Q: How can a nanobody grip a largely helical surface where leucine, alanine and tyrosine lie among glutamines and charged residues? It must cover the oily groups without leaving polar ones buried and unpaired. The target is a Varibaculum RelE/ParE family toxin from a type II toxin-antitoxin system.

Target: MLIRFSSTKLQKSCSTQANRKRAYGSQIANSLRLRLAELQYAENMNNLLQGTGKWERLTGNFASHWSARLSGNWRLIVRPGNTTRQIEVVVEVVDIRDYH

Starting nanobody: QLQLQESGPGLVKPSETLSLTCTVSGGSVSIGYYGTGWIRQPPGKGLEWIGHIFVSGLQFYNPSLENRVTISVDTSKNQFSLKLSSVTAADTAVYYCARNFLAGAFLGEVSFDYRGQGTLVTVSS

Predicted complex (target, then binder):
Amino acid sequence: MLIRFSSTKLQKSCSTQANRKRAYGSQIANSLRLRLAELQYAENMNNLLQGTGKWERLTGNFASHWSARLSGNWRLIVRPGNTTRQIEVVVEVVDIRDYH
Amino acid sequence: QLQLQESGPGLVKPSETLSLTCTVSGGSVSIGYYGTGWIRQPPGKGLEWIGHIFVSGLQFYNPSLENRVTISVDTSKNQFSLKLSSVTAADTAVYYCARNFLAGAFLGEVSFDYRGQGTLVTVSS
Repeated sequence: MLIRFSSTKLQKSCSTQANRKRAYGSQIANSLRLRLAELQYAENMNNLLQGTGKWERLTGNFASHWSARLSGNWRLIVRPGNTTRQIEVVVEVVDIRDYH
Repeated sequence: QLQLQESGPGLVKPSETLSLTCTVSGGSVSIGYYGTGWIRQPPGKGLEWIGHIFVSGLQFYNPSLENRVTISVDTSKNQFSLKLSSVTAADTAVYYCARNFLAGAFLGEVSFDYRGQGTLVTVSS
């Protein structure tokens, strides 16, 4: 899918393995690398749910969002992006956060 | 017609930085869901993925090369580049650039729609 980021800070934190490690530490950075590659490779959001990446669709107020586990508490939060005039399948990385 | 062409020195001294440029003509360097990147073939060996970069700014590198490799894109010149630091004789290979590049252990294989002709880079005193 075409990946966009909700902020330039988030895009930079995700861009390289060095930046991922600096932002989140080595353990989360290794998982984040795999989850970002799954987003890039996937044809659509439903394709993520059928894979082995433990992607789940959120419910309630967050029903428009998907999450992937990065660690016991940390999550990668994404949502479908707006379709461009080129009919591209777009996903937006919304947040990477600690869920206590 | 889309064409990719590698350019750069064919001879690099040990411990120096290998630097190559890929010039894209007949199309854009940044399109679609896929990346632009580099592969190499050492003498008598198979293709080895070096790394690739996506329009999103995401970058993925072969873990064995990751701390020595930089890939960059210049959209104004329709070019992308490779820098490989601290080279040794083991880095002697034919280097190829490619567009719509998909590769890495996660992807299982190297895939692309267009590739350059390749350029031999020899690391020697």

A: All the structures and outcomes here are a model's predictions, and real binding may differ. Numbering runs sequentially along each chain, with no antibody scheme. Each round is compared with the baseline, the best design so far.

Q: The binder's Y61, in CDR2, only grazes target R33. Rate Y61Q in the prediction: helps, hurts, or neutral?

A: Helps greatly, and it joins the baseline. Q61 only brushes target Q17, but binder F101 gains a backbone hydrogen bond to target Y41, and binder A103 settles against that ring. Binder Y33 loses its backbone bond to target Q40. The benefit may be indirect, through how CDR3 sits.

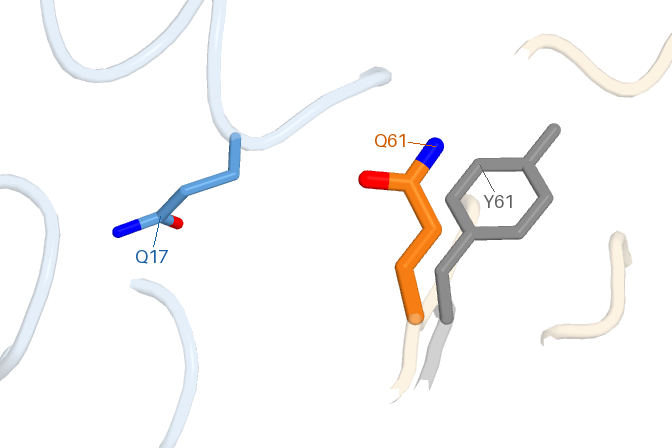
Y61Q near target Q17, with the old side chain gray, the new one orange and the target's residues blue. In every panel, a dashed line is a polar contact in that particular model; the text counts only contacts that most of the models share.

Q: Binder S56, in CDR2, touches target I3 and makes a backbone hydrogen bond to target Q11. Is S56E a predicted improvement?

A: No, a large step backward. The model cannot place the binder reliably. A longer, charged side chain may not fit this partly nonpolar spot.

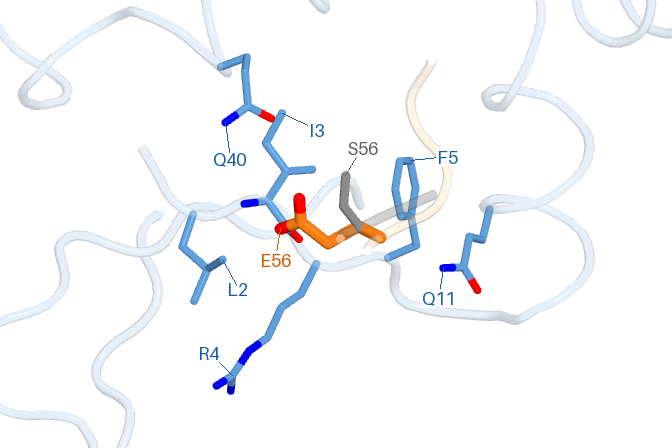
S56E overlaid on the earlier pose, among target I3, F5, Q11 and Q40.

Q: Binder F54, in CDR2, rests against target Q40 and Y41. Say we make F54H: gain, loss, or no real change in predicted binding?

A: A large loss. H54 touches target I3 and Q40 but leaves Y41, as do binder H52, F101 and A103. New contacts with target S15, E38 and Q40 do not compensate. The smaller, more polar ring probably fails to support the cluster around that tyrosine.

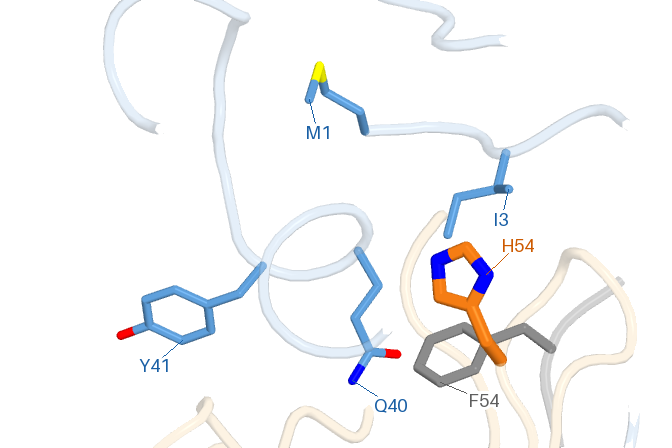
F54H with target I3, Q40 and Y41.

Q: Binder L58, in CDR2, meets target F5, C14 and L36, while F106, in CDR3, meets target A37 and Y41. What is the predicted verdict on L58Y/F106M: help, hindrance, or neither?

A: A severe hindrance, with no dependable pose. Tyrosine may crowd the leucine's nonpolar niche, but neither mutation can be blamed alone.

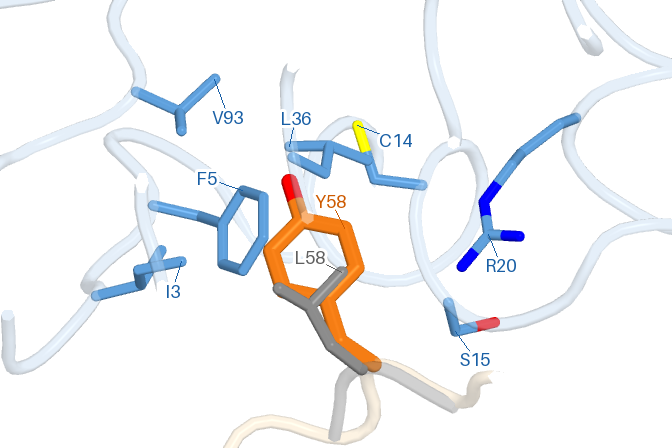
L58Y overlaid on the earlier pose, among target F5, C14 and L36.

Q: Returning to the binder ring on target Q40 and Y41, how does the model rate F54T?

A: It hurts badly, and the binder's placement becomes uncertain. A short, branched threonine probably cannot span the surface that phenylalanine covers.

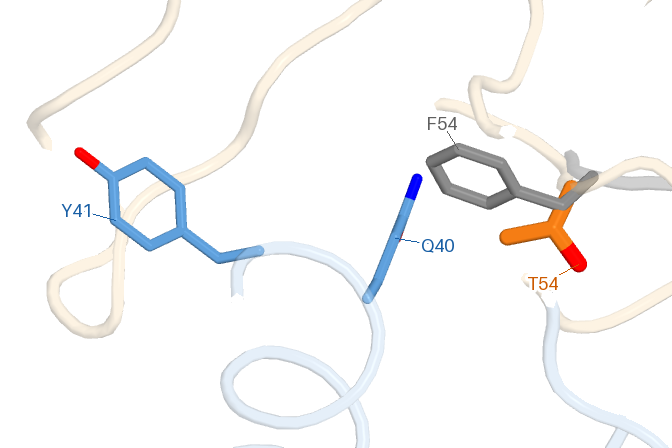
F54T beside target Q40 and Y41.

Q: At that same contact, is F54P expected to improve on the baseline?

A: No, it is a long step backward, and no convincing complex emerges. Proline removes the aromatic face and constrains the backbone, and either could matter.

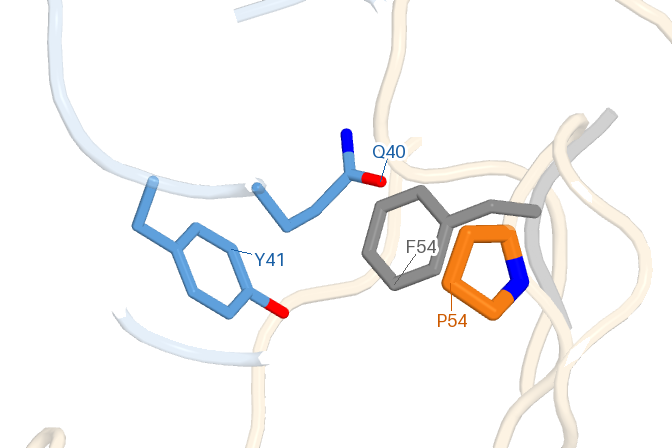
F54P overlaid on the earlier pose, beside target Q40 and Y41.

Q: In CDR1, G32 skims target L2, and T36 has no consistent target contact. Suppose we introduce G32L/T36W: a predicted gain, loss, or no real change?

A: A gain, and both mutations are carried forward. L32 lies against target L2, while W36 makes no lasting target contact. Binder N100 now touches and hydrogen-bonds to target Y41, binder F101 loses its bond there, and binder L107 reaches target A37. This round alone cannot divide the credit.

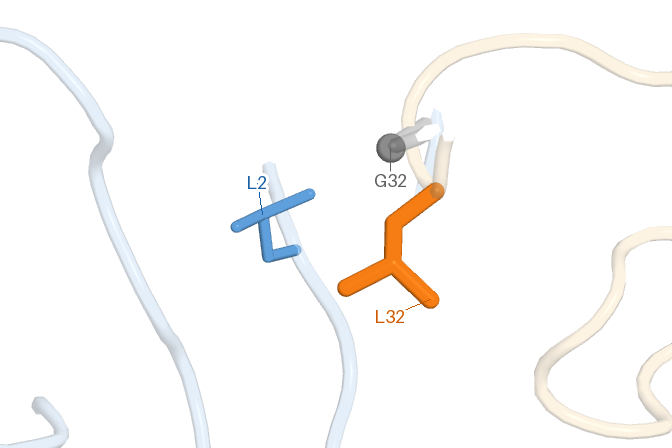
G32L beside target L2.

Q: In CDR2, H52 hydrogen-bonds to target Y41, and F54 lies on target Q40 and Y41. What is the model's verdict on H52L/F54Q?

A: A major hindrance, leaving no trustworthy pose. Leucine cannot make histidine's side-chain hydrogen bond, and glutamine has no aromatic ring. Either change could loosen the hold on target Y41.

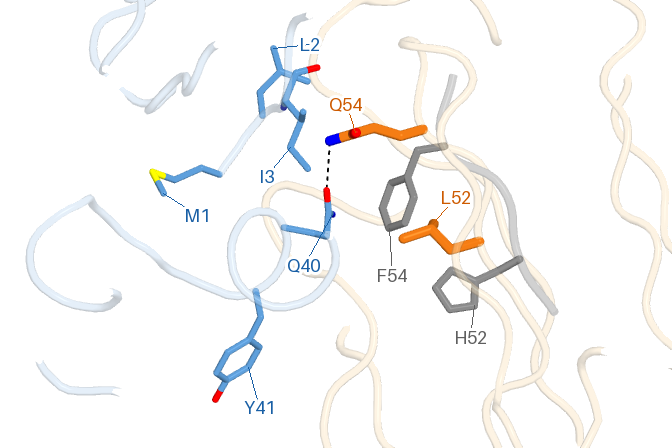
H52L/F54Q with target I3, Q40 and Y41.

Q: Binder L102, in CDR3, only brushes target Y41. Rate L102Y as modelled: helps, hurts, or neutral?

A: Neutral, so leucine stays. Y102 makes the same glancing contact, although binder F106 picks up target T52. The position seems too peripheral for a ring to add much.

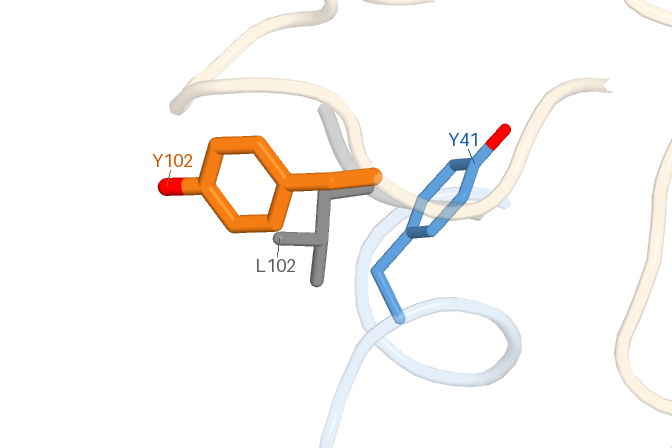
L102Y near target Y41.

Q: Binder F54 covers target Q40 and Y41, and L107, in CDR3, leans on target R33 and A37. Is F54I/L107E predicted to be an improvement?

A: No, a big step backward, with the docking unresolved. Isoleucine is oily but lacks a flat face, and glutamate would bring charge to a contact with alanine. Both are plausible causes, and the pair does not separate them.

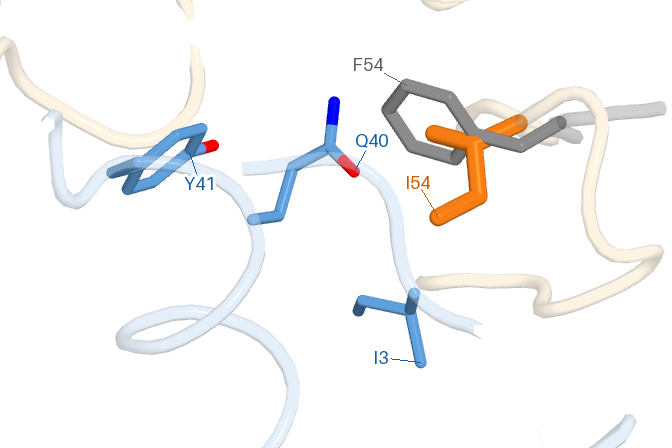
F54I with target I3, Q40 and Y41.

Q: In this baseline, binder F106 rests on target L34. Say we put in F106R: gain, loss, or no real change in expected binding?

A: A loss. R106 finds no regular partner on the target. A flexible, charged side chain probably prefers water to the leucine that the phenyl ring covers.

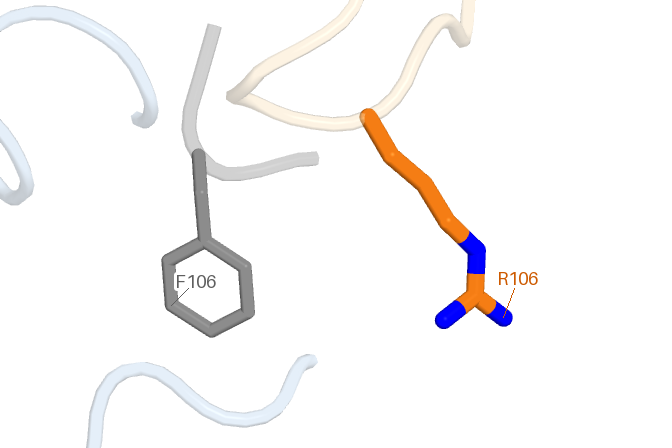
F106R, with the old binder overlaid on the new pose and no target residue near enough to draw.

Q: Binder L107 sits against target R33 and A37. Is L107G a predicted help, a hindrance, or neither?

A: A hindrance. Glycine gives up both contacts, and binder F106 shifts from target L34 to E38. The leucine likely supplies nonpolar contact and also helps position its neighbour.

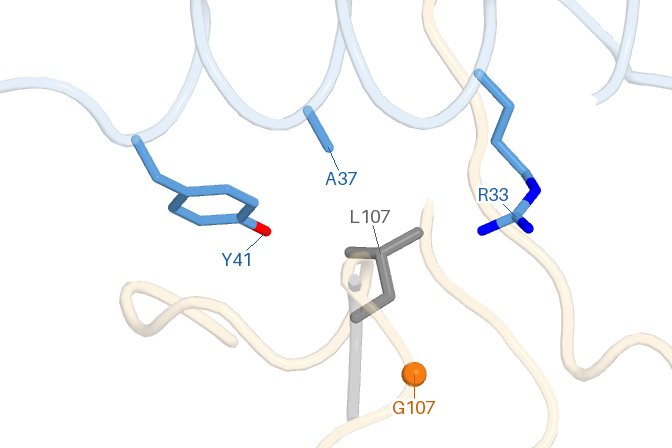
L107G with target R33, A37 and Y41.

Q: Binder S56 still makes its backbone hydrogen bond to target Q11. How does S56F rate in the prediction?

A: It hurts severely, and the model settles on no clear arrangement. Since charged glutamate and nonpolar phenylalanine both fare badly here, size is the likelier problem.

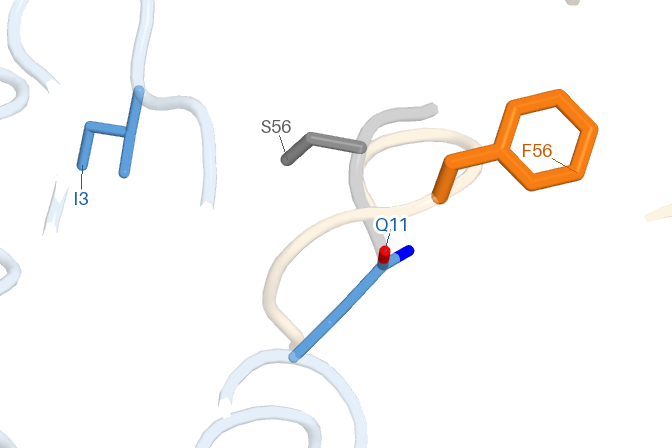
S56F near target I3 and Q11.

Q: Binder F60, in CDR2, lies across target R33, L36 and A37. Does the model see F60L as an improvement?

A: No, a large step backward. L60 keeps target A37 but trades R33 and L36 for Y41, while binder H52 and N100 lose their hydrogen bonds to that tyrosine. Being hydrophobic seems insufficient, and the broad ring may set how the binder sits on this helix.

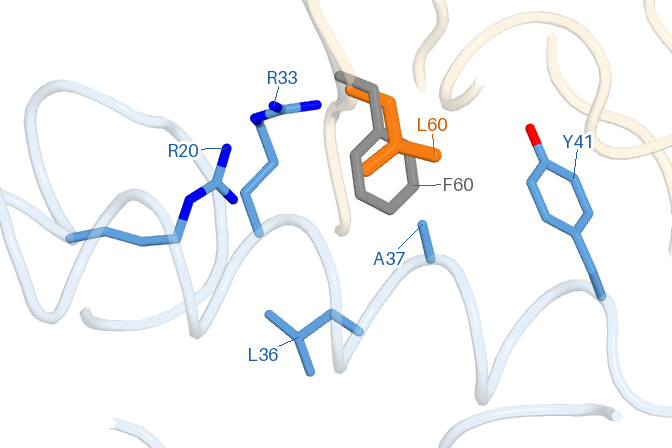
F60L with target R33, L36, A37 and Y41.

Q: Binder F54 still contacts target Q40 and Y41. Say we make F54H on the present baseline, which includes G32L/T36W: a predicted gain, loss, or no real change?

A: Again a large loss, this time without a reliable pose. The altered CDR1 apparently does nothing to make histidine a better substitute.

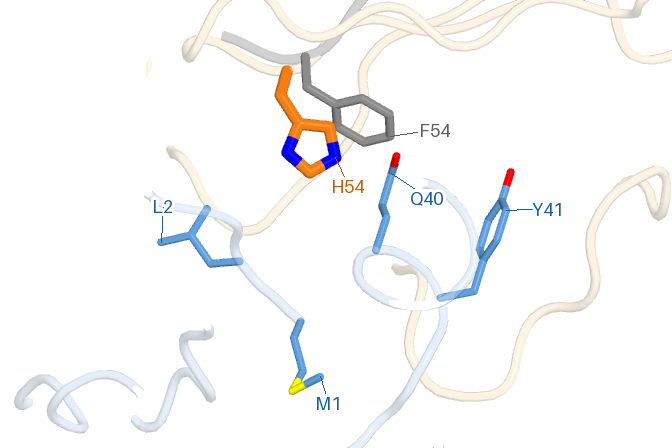
F54H with target M1, L2, Q40 and Y41.

Q: Binder Q59, in CDR2, pairs backbone to backbone with target S15, touches T16 and makes a backbone hydrogen bond to R20. What is the computed verdict on Q59F?

A: A strong hindrance. F59 keeps all those interactions, and the only contact lost is between framework E66 of the binder and target Q17. The contacts do not explain so large a drop.

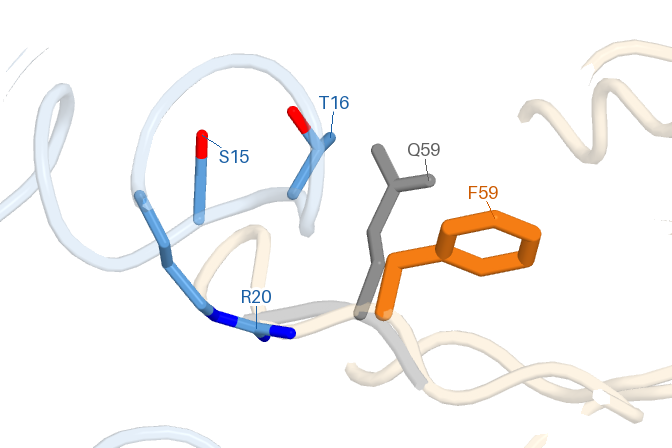
Q59F with target S15, T16 and R20.

Q: Back at binder L102, on the fringe of target Y41, rate L102N: predicted to help, hurt, or be neutral?

A: Neutral, and the baseline stands. N102 hardly reaches the tyrosine either. With aliphatic, aromatic and small polar residues ranking alike, this side chain probably contributes little.

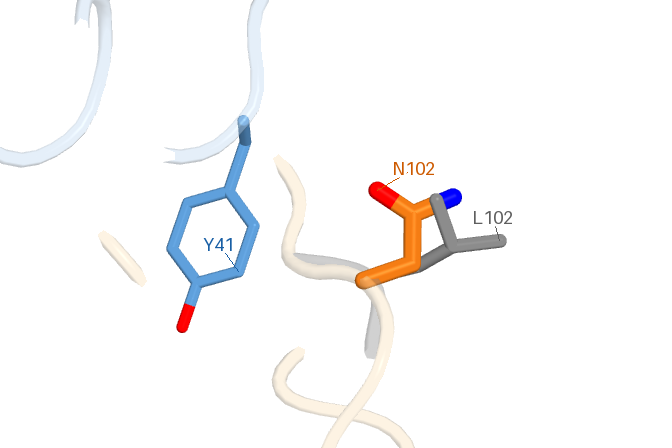
L102N near target Y41.

Q: Binder L32 lies against target L2. Is L32G, which restores the starting residue, a predicted improvement?

A: Yes, an improvement, and it becomes the baseline. G32 makes a backbone hydrogen bond to target Q40, and binder Y33 gains a hydrogen bond to the backbone of target V89. Glycine may let CDR1 approach more closely. Only T36W now remains from the earlier pair, so that gain appears to belong to tryptophan, perhaps through packing within the nanobody.

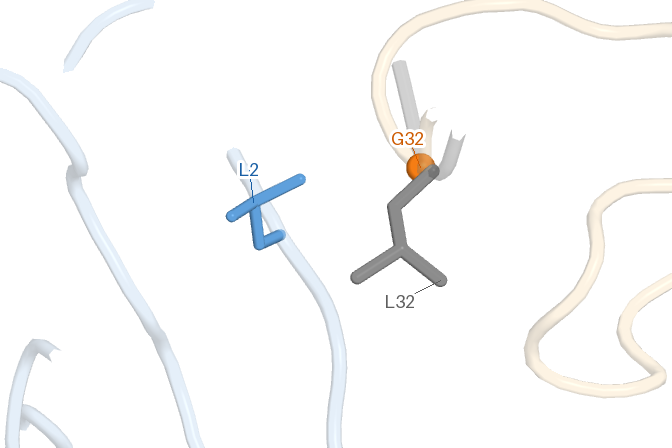
L32G beside target L2.

Q: Binder A103, in CDR3, touches target Y41. Say we build in A103W: gain, loss, or no real change in modelled binding?

A: No real change, so alanine stays. W103 spreads over target A37, E38 and Y41, but binder L107 loses target A37. The larger ring may simply take over surface that its neighbour already covers.

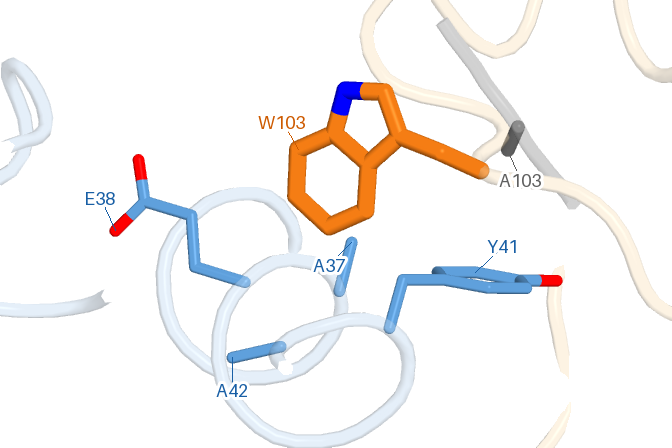
A103W with target A37, E38, Y41 and A42.

Q: Which design ranks highest overall?

A: The one carrying T36W/Y61Q. Its predicted binding is far better than that of the starting design, and the model is confident of its interface. Neither new side chain makes a substantial target contact, so both probably act indirectly.

Final nanobody: QLQLQESGPGLVKPSETLSLTCTVSGGSVSIGYYGWGWIRQPPGKGLEWIGHIFVSGLQFQNPSLENRVTISVDTSKNQFSLKLSSVTAADTAVYYCARNFLAGAFLGEVSFDYRGQGTLVTVSS

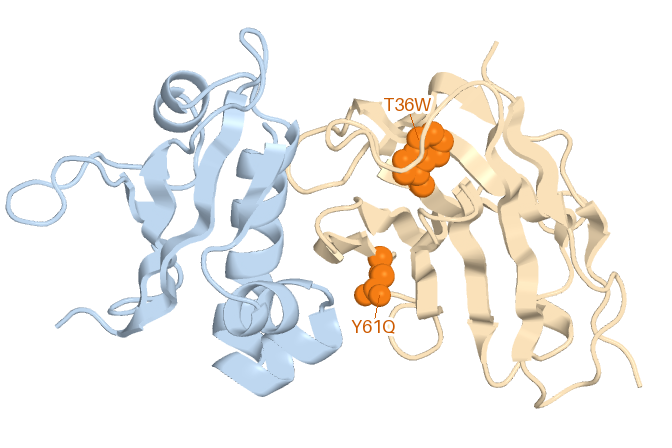
The whole final complex, with the target pale blue, the binder pale orange and the T36W/Y61Q side chains as orange spheres.

Q: What does this target want from a binder?

A: The predictions favor aromatic and aliphatic cover along the target helix from R33 to Y41. Binder F54 belongs over target Q40 and Y41, and binder F60 over target R33, L36 and A37. Every variant replacing either phenylalanine ranks far lower. In CDR3, nonpolar F106 and L107 extend the cover, and replacing either alone costs less. Target Y41 also takes hydrogen bonds from binder H52 and N100, which suggests keeping polar partners there, though neither is varied alone.

Around that core, the predictions favor small residues where the binder's backbone makes the bond: glycine at 32 for target Q40, and serine at 56 for target Q11. They prefer glutamine to phenylalanine at binder position 59, beside target S15, T16 and R20. Binder L58 rests on target L36, and binder E66 forms a salt bridge with target K21, although their individual worth is unknown. Off the main contact surface, binder W36 and Q61 are favored, and positions 102 and 103 tolerate the substitutions tried.

The changes to avoid in the binder are bulk at 32 or 56, loss of the phenyl ring at 54 or 60, arginine at 106 and removal of the side chain at 107.